Engineer: A phenylalanine lies within the cysteine-bearing active-site motif of our target, a bacterial glutaredoxin.

The target sequence is MAANIEIYTWSTCPFCIRAKALLDKKQAEYQEYTIDGDDVEREKMAKRANGRRSLPQIFIKDQHIGGCDDLYELEDQGKLDQLLEV

The starting antibody Fv is VH: QVQLQQWGAGLLKPSETLSLTCAVYGGSLRNDMWSWIRQPPGKGLEWIGEISHSGRTTYNPSLKSRVTMSVDTSKNQFSLKVSSVTAADTAVYFCARRDEYRHGFDVWGKGTTVTVSS VL: QSVLTQPPSASGTPGQRVSISCSGSSSINDKSWVWWYQQLPGTAPKLLIFANDKRPSGVPDRFSGSKSGTSASLAISGLRSEDEADYYCAALDSDFTAWVFGTGTKVTVL

Predicted structure:
């Protein structure tokens, strides 16, 4: 059973695109929330993201992973595949 | 406010290793990325690479084989080494913060002039 | 090739509008951001524009950025003598991993 993955993005943000490219490479399904210009949604994101307001912000199994660099960190450590599994 | 102070040897002979250090004041290494950018005399800017507080690096592909960056979280510092230098490595070297909000280089050191003798 | 090409120079008189182009088909498209940096003589660069057209706090609104197709532009309206500097665009490469700076434009105020 695949892990629940959520990503908050801006539609043109290159770090959002880069983060999604890694998830796509893993053939992971994720729920994307594209929040360009939506301050209410950005505040909701920030509350889940331990106050971080940058894009993207990624959640796997409701755990706050962080942004693009944090996702790639997990991949480089060999930990991402396990986290993407239920 | 975050401020960067940088230092290192400014005069090198060909084949030596360039070594520079940047100290971060007024802020943490966490959440931002920490970069080195150089500017040859009279020329434009060239990104060398960046490092996270956990030590994850990304390097300019044209320099990758000769570049090593490191971070010392206990001293709130990050460093650059460039091996096998030639005259083409003569430049002003800047450390800079790439902030997580704008993803831009929003805080810069004052620069260190590095000259590689011919 | 990951090259961002800018005109080497631009000039204007005080009060005029000056525009600087930045072009690079491998790094600028509908999915990329363009940053702009100002470098005053003898100083480190300063972030001027991020996310194509957004100004950090403290950057005057006479500086504006735009992006269309494979090109971006920085405009300086109401040109002032303190705007005399080198200007660099920047973007990520096609893999969105490595930073590419533009070739730079020297702006002269006549």
């Amino acid at each position: 059973m695949a892990a629940n993955i959520e990503i908050y993005t801006w539609s043109t943000c290159p770090f959002c695109i880069r983060a999604k490219a890694l998830l796509d490479k893993k053939q992971a399904e994720y729920q994307e929330y594209t929040i360009d210009g939506d301050d209410v949604e950005r505040e909701k994101m920030a509350k889940r993201a331990n106050g971080r307001r940058s894009l993207p912000q990624i959640f796997i199994k409701d755990q706050h992973i962080g942004g693009c660099d944090d996702l790639y960190e997990l991949e480089d450590q060999g930990k991402l595949d396990q986290l993407l599994e239920v | 406010q975050v401020q960067l102070q940088q230092w290192g040897a400014g005069l090198l002979k060909p084949s030596e290793t360039l070594s520079l250090t940047c100290a971060v004041y007024g802020g943490s290494l966490r959440n931002d990325m920490w970069s080195w950018i150089r500017q040859p005399p009279g020329k434009g800017l060239e990104w060398i690479g960046e490092i996270s507080h956990s030590g994850r690096t990304t390097y300019n592909p044209s320099l990758k084989s000769r570049v090593t960056m490191s971070v010392d979280t206990s001293k709130n510092q990050f460093s650059l080494k460039v091996s096998s230098v030639t005259a083409a490595d003569t430049a002003v070297y800047f450390c800079a913060r790439r902030d997580e909000y704008r993803h831009g280089f929003d805080v810069w050191g004052k620069g260190t002039t590095v000259t590689v003798s011919s | 090739q990951s090259v961002l090409t800018q005109p080497p120079s631009a000039s204007g008189t005080p009060g005029q509008r000056v525009s600087i182009s930045c072009s690079g088909s491998s790094s600028i498209n509908d999915k990329s951001w363009v940053w702009w940096y100002q470098q005053l003589p003898g100083t480190a660069p300063k972030l001027l524009i991020f996310a194509n057209d957004k100004r950090p706090s403290g950057v005057p609104d006479r500086f504006s950025g735009s992006k269309s197709g494979t090109s971006a532009s920085l405009a300086i309206s109401g040109l002032r003598s303190e705007d005399e500097a080198d200007y660099y665009c920047a973007a990520l490469d096609s893999d969105f991993t490595a930073w590419v700076f533009g070739t730079g434009t020297k702006v002269t105020v006549l």

Analyst: Every structure and every shift in binding here is a prediction, with no measurement behind it. Numbering runs sequentially along each chain.

Engineer: How do light-chain W33->L and F96->K fare together?

Analyst: W33 lies against target W10, T12, C13 and P14 and hydrogen-bonds to T12, while F96 covers target P14, I17 and R18. The pair is predicted to bind far worse. No reliable pose emerges, but removing both rings probably uncovers a largely nonpolar patch.

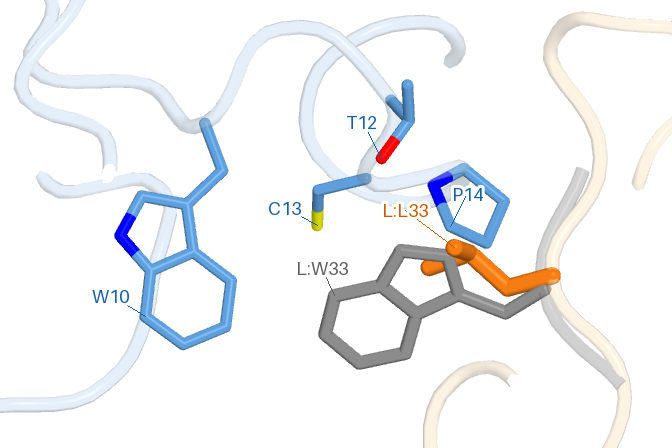
Light-chain W33->L is overlaid on the earlier pose, with the old side chain gray, the new one orange and target W10, T12, C13 and P14 blue. Only one of the repeated predictions is pictured each time, with dashes for its possible hydrogen bonds; some don't hold up in repeat predictions, and the text doesn't count them.

Engineer: What about heavy-chain S52->L with light-chain F96->I?

Analyst: S52 grazes target E73, and F96 covers target P14, I17 and R18. This step ranks lower. Its pose is uncertain, though isoleucine may cover less than the ring, or leucine may sit poorly beside an acid.

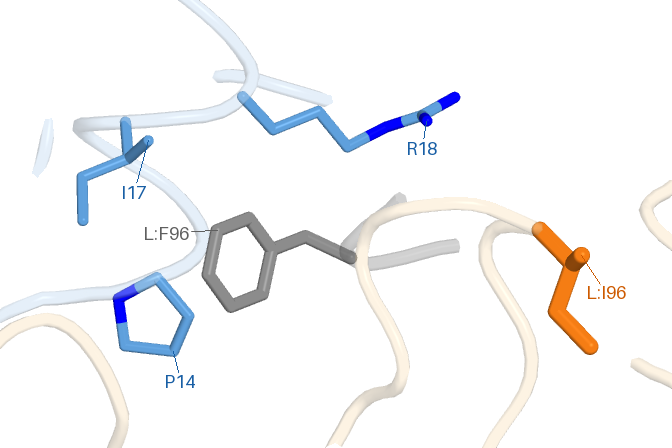
Light-chain F96->I is overlaid on the earlier pose beside target P14, I17 and R18.

Engineer: And heavy-chain S52->N with light-chain D95->N?

Analyst: The originals only brush target E73 and R18, respectively. The pair is predicted to be tolerated, with no gain, so the start remains the working design. N52 hydrogen-bonds to E73 and N95 makes no lasting contact, apparently a minor trade at the rim.

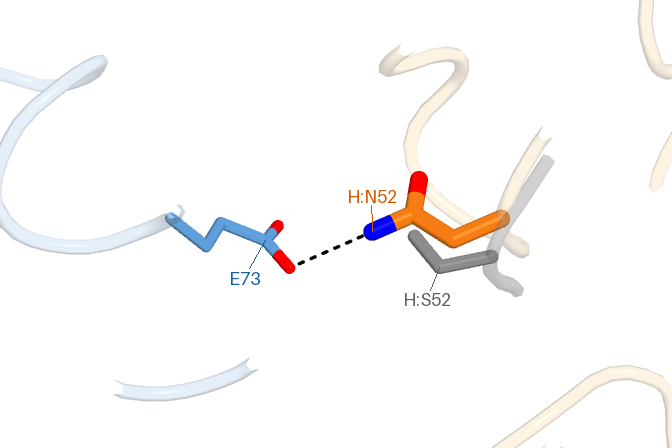
Heavy-chain S52->N is shown with target E73.

Engineer: What happens with light-chain W33->P and W99->V?

Analyst: W33 spans target W10, T12, C13 and P14, and W99 touches target F15. Predicted affinity is far lower. The binder finds no dependable pose; both replacements remove aromatic surface, and proline may also distort the loop.

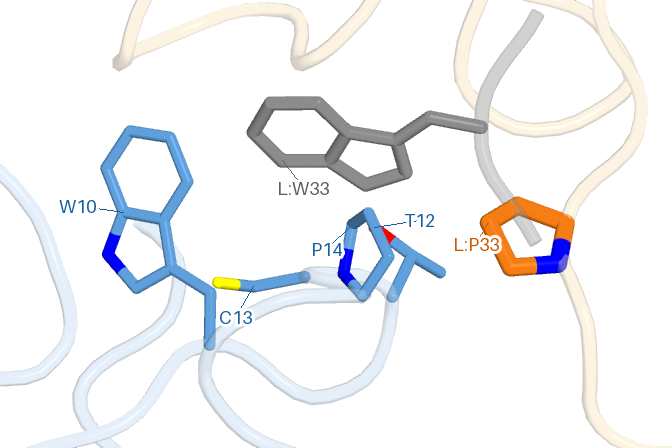
Light-chain W33->P appears beside target W10, T12, C13 and P14.

Engineer: Next come heavy-chain R102->L and light-chain K31->N.

Analyst: R102 has no stable target contact, and K31 rests on target I17. This variant is predicted to bind better and becomes the working design. N31 still meets I17, and L102 has no steady partner. Heavy-chain Y101 loses target R53, and light-chain W99 loses target F15. The contacts don't explain the gain, though shedding positive charge might suit this arginine-rich site.

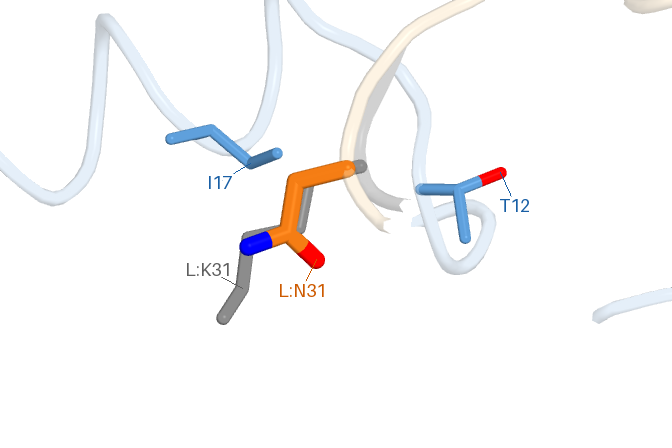
Light-chain K31->N is shown near target T12 and I17.

Engineer: How about heavy-chain R56->N with light-chain F50->R?

Analyst: R56 forms a salt bridge with target D76 and lies along Y72 and E73, close to the target's R18. F50, in the framework, skims target W10. The step ranks far lower, without a trustworthy pose. Losing a positive charge at the acidic helix could be responsible, as could the new framework arginine.

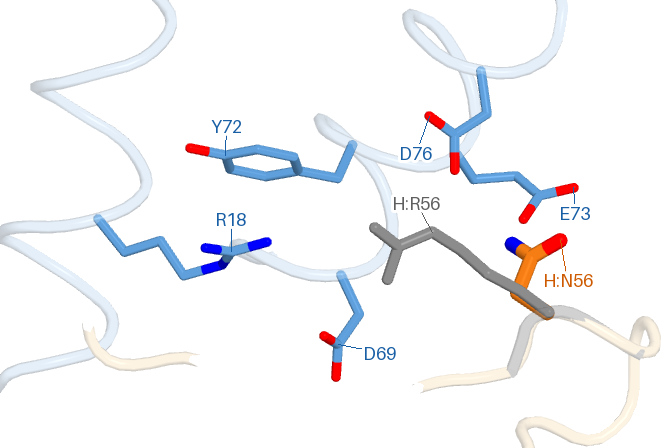
Heavy-chain R56->N is overlaid on the earlier pose among target R18, D69, Y72, E73 and D76.

Engineer: And heavy-chain N31->Y with S54->G?

Analyst: N31 leans on target R52, while S54 only just reaches target E73. Predicted affinity is about the same, and neither change is kept. Y31 and G54 preserve those contacts, suggesting some latitude in size here.

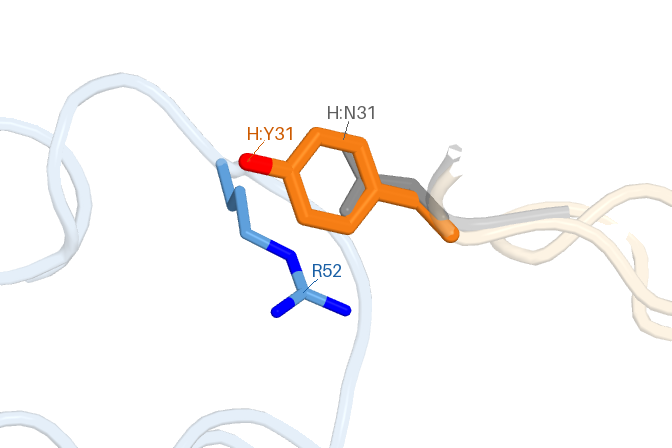
Heavy-chain N31->Y appears with target R52.

Engineer: What follows from heavy-chain H103->E and light-chain N31->A?

Analyst: H103 sits against target F15 and hydrogen-bonds to the backbone of target L55; N31 touches target I17. The combination is predicted to be severely damaging. The pose is unresolved, but a carboxylate plausibly fits badly beside nonpolar F15.

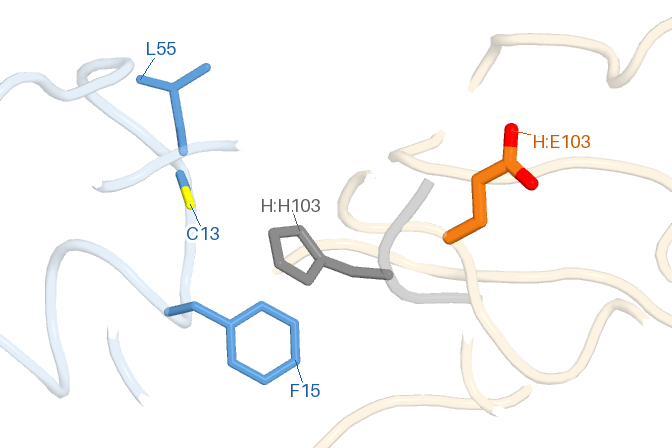
Heavy-chain H103->E is shown with target C13, F15 and L55.

Engineer: Then take heavy-chain N31->H and D99->E.

Analyst: N31 contacts target R52, and D99 has no persistent target partner. The pair ranks higher, and both changes join the working design. H31 keeps the R52 contact and adds a hydrogen bond to it, while light-chain W33 loses its bond to the backbone of target T12. The new bond may help, but E99, still off the target, could also influence its loop's shape.

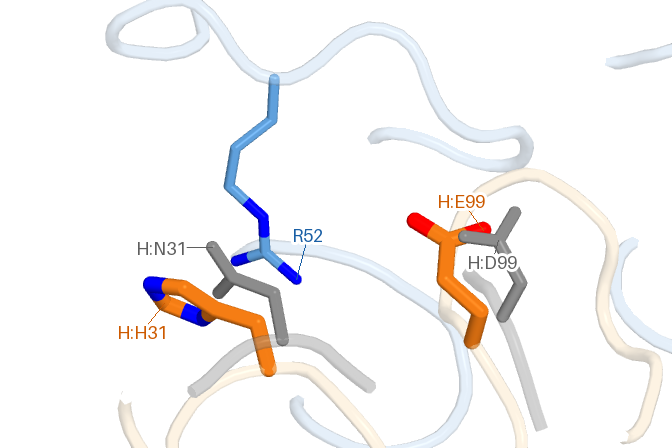
Heavy-chain N31->H and D99->E are shown with target R52.

Engineer: What do heavy-chain H31->G and E100->D do?

Analyst: Both originals hold target R52, H31 by a hydrogen bond and E100 by a salt bridge. E100 also bonds to target S54. The variant is predicted to bind much worse. G31 merely grazes target R52 and D70, and the shorter D100 loses both partners and sits near the like-charged target D69. Heavy-chain H103 also loses target F15 and L55. New contacts from heavy-chain S52 and L102 apparently cannot compensate.

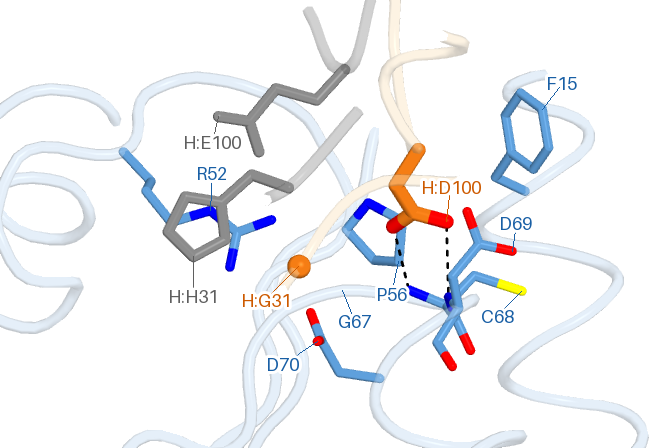
Heavy-chain E100->D and H31->G appear with target residues including F15, R52, D69 and D70.

Engineer: And light-chain F96->Y with A98->T?

Analyst: F96 covers target P14, I17 and R18, with its backbone bonded to R18, while A98 makes no steady contact. This step is predicted to be advantageous and is carried forward. Y96 keeps the packing without that bond, and T98 stays off the target. Heavy-chain R56 gains salt bridges to target D69 and E73, and heavy-chain Y101 meets target S54. The benefit may come from a resettled interface, and neither change can be credited alone.

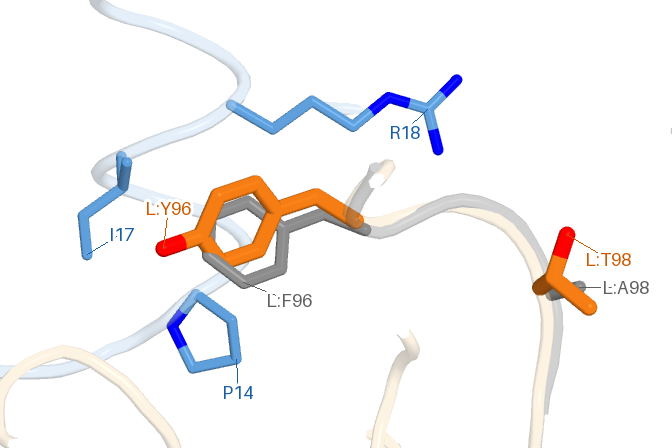
Light-chain F96->Y and A98->T are shown with target P14, I17 and R18.

Engineer: What about light-chain W33->I and Y96->V?

Analyst: Both rings touch target P14. W33 also reaches target W10, T12 and C13, and Y96 reaches target I17 and R18. Predicted affinity is much lower. I33 retains only T12 and P14, without the hydrogen bond, and V96 only P14. Hydrophobicity alone seems insufficient without the rings' breadth.

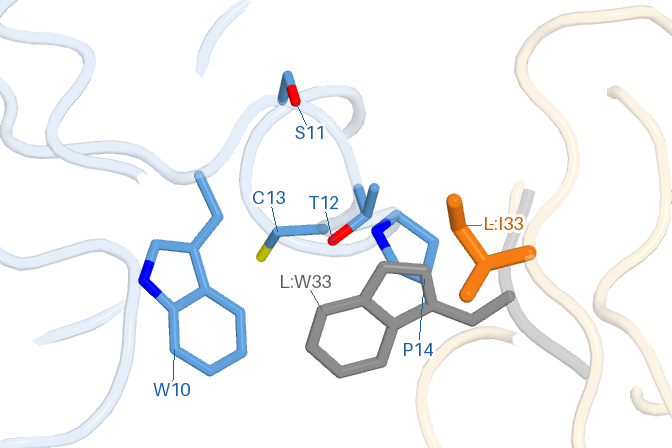
Light-chain W33->I appears beside target W10, S11, T12, C13 and P14.

Engineer: How does heavy-chain R98->Y fare with light-chain L92->I?

Analyst: R98 rests on target F15 and pairs with target D69, and L92 contacts target P14 and F15. The result ranks far lower. Y98 keeps F15 but loses the salt bridge, I92 keeps only P14, and heavy-chain R56 loses its bridges to target D69 and E73. Poorer charge pairing and less cover for F15 may both contribute.

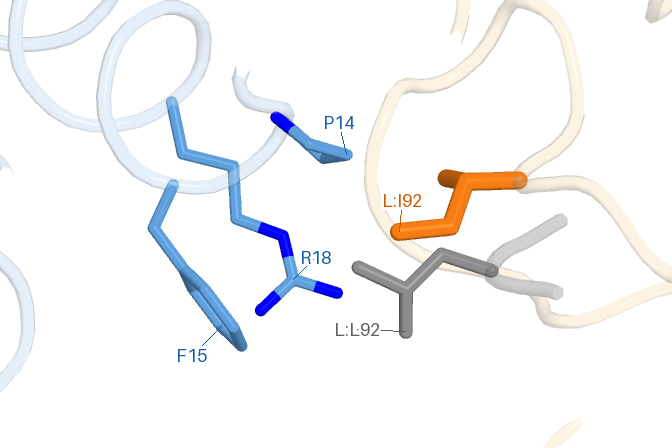
Light-chain L92->I is shown with target P14, F15 and R18.

Engineer: And heavy-chain R30->S with H103->Y?

Analyst: R30 has no regular target contact, while H103 meets target F15 and the L55 backbone. The pair is predicted to be strongly damaging. Yet S30 stays clear, and Y103 keeps both interactions and adds packing against L55. Heavy-chain Y101 loses target W10, but the contacts don't clearly explain so large a drop.

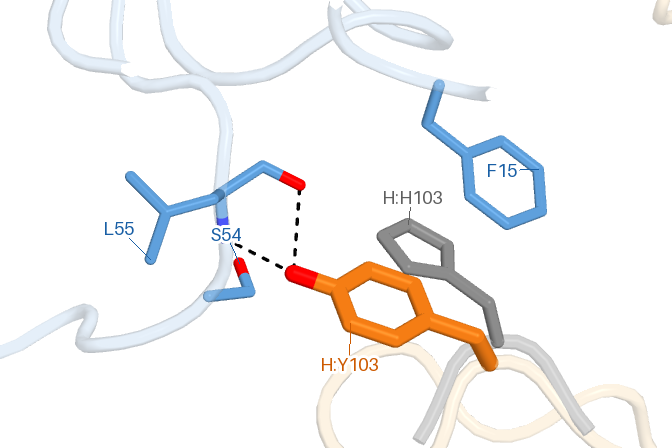
Heavy-chain H103->Y appears among target F15, S54 and L55.

Engineer: What of heavy-chain H103->T with light-chain N31->S?

Analyst: H103 again engages target F15 and L55, and N31 rests on target I17. This variant is predicted to bind far worse. T103 keeps F15 but loses the backbone bond, S31 only brushes target T12 and I17, and heavy-chain Y101 leaves target W10. Both replacements may be too short.

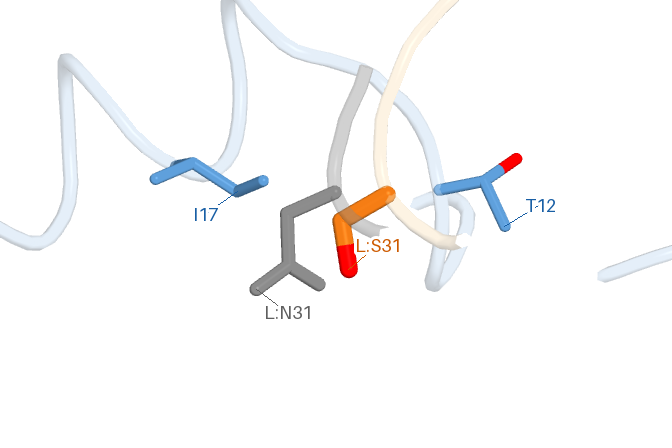
Light-chain N31->S is shown near target T12 and I17.

Engineer: Which design comes out on top?

Analyst: The working design with heavy-chain N31->H, D99->E and R102->L and light-chain K31->N, F96->Y and A98->T. It ranks far higher than the start, with moderate confidence in its predicted interface.

Its sequence is VH: QVQLQQWGAGLLKPSETLSLTCAVYGGSLRHDMWSWIRQPPGKGLEWIGEISHSGRTTYNPSLKSRVTMSVDTSKNQFSLKVSSVTAADTAVYFCARREEYLHGFDVWGKGTTVTVSS VL: QSVLTQPPSASGTPGQRVSISCSGSSSINDNSWVWWYQQLPGTAPKLLIFANDKRPSGVPDRFSGSKSGTSASLAISGLRSEDEADYYCAALDSDYTTWVFGTGTKVTVL

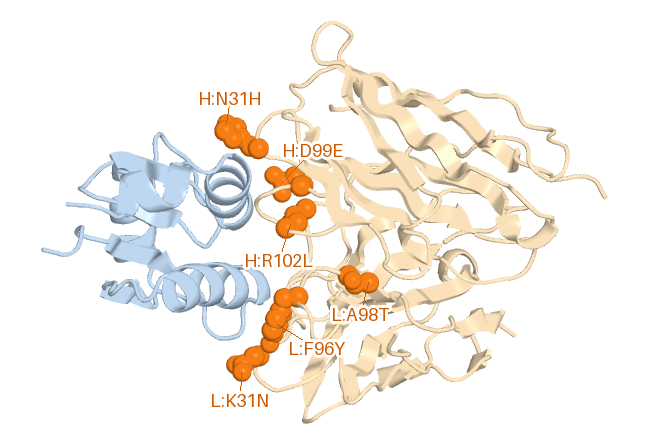
The whole complex shows the target in pale blue, the binder in pale orange and the changed side chains as orange spheres.

Engineer: So what does this target want from a binder?

Analyst: The changes all come in pairs, so individual roles are inferred. The predictions favor broad aromatics around target P14: tryptophan at light-chain 33 and tyrosine or phenylalanine at light-chain 96. Around target F15 they favor light-chain L92 and heavy-chain R98 and H103, with the histidine also bonding to the target's L55 backbone.

They also favor matched charges, with heavy-chain R56 and R98 facing the helix that bears target D69, E73 and D76, and heavy-chain E100 reaching target R52. Heavy-chain 31, 52 and 54 allow some variation, and neutral residues appear to suit heavy-chain 102 and light-chain 31. The predictions argue against shrinking the aromatics, removing those two arginines, shortening that glutamate or replacing heavy-chain H103, even with a residue that appears to preserve its contacts.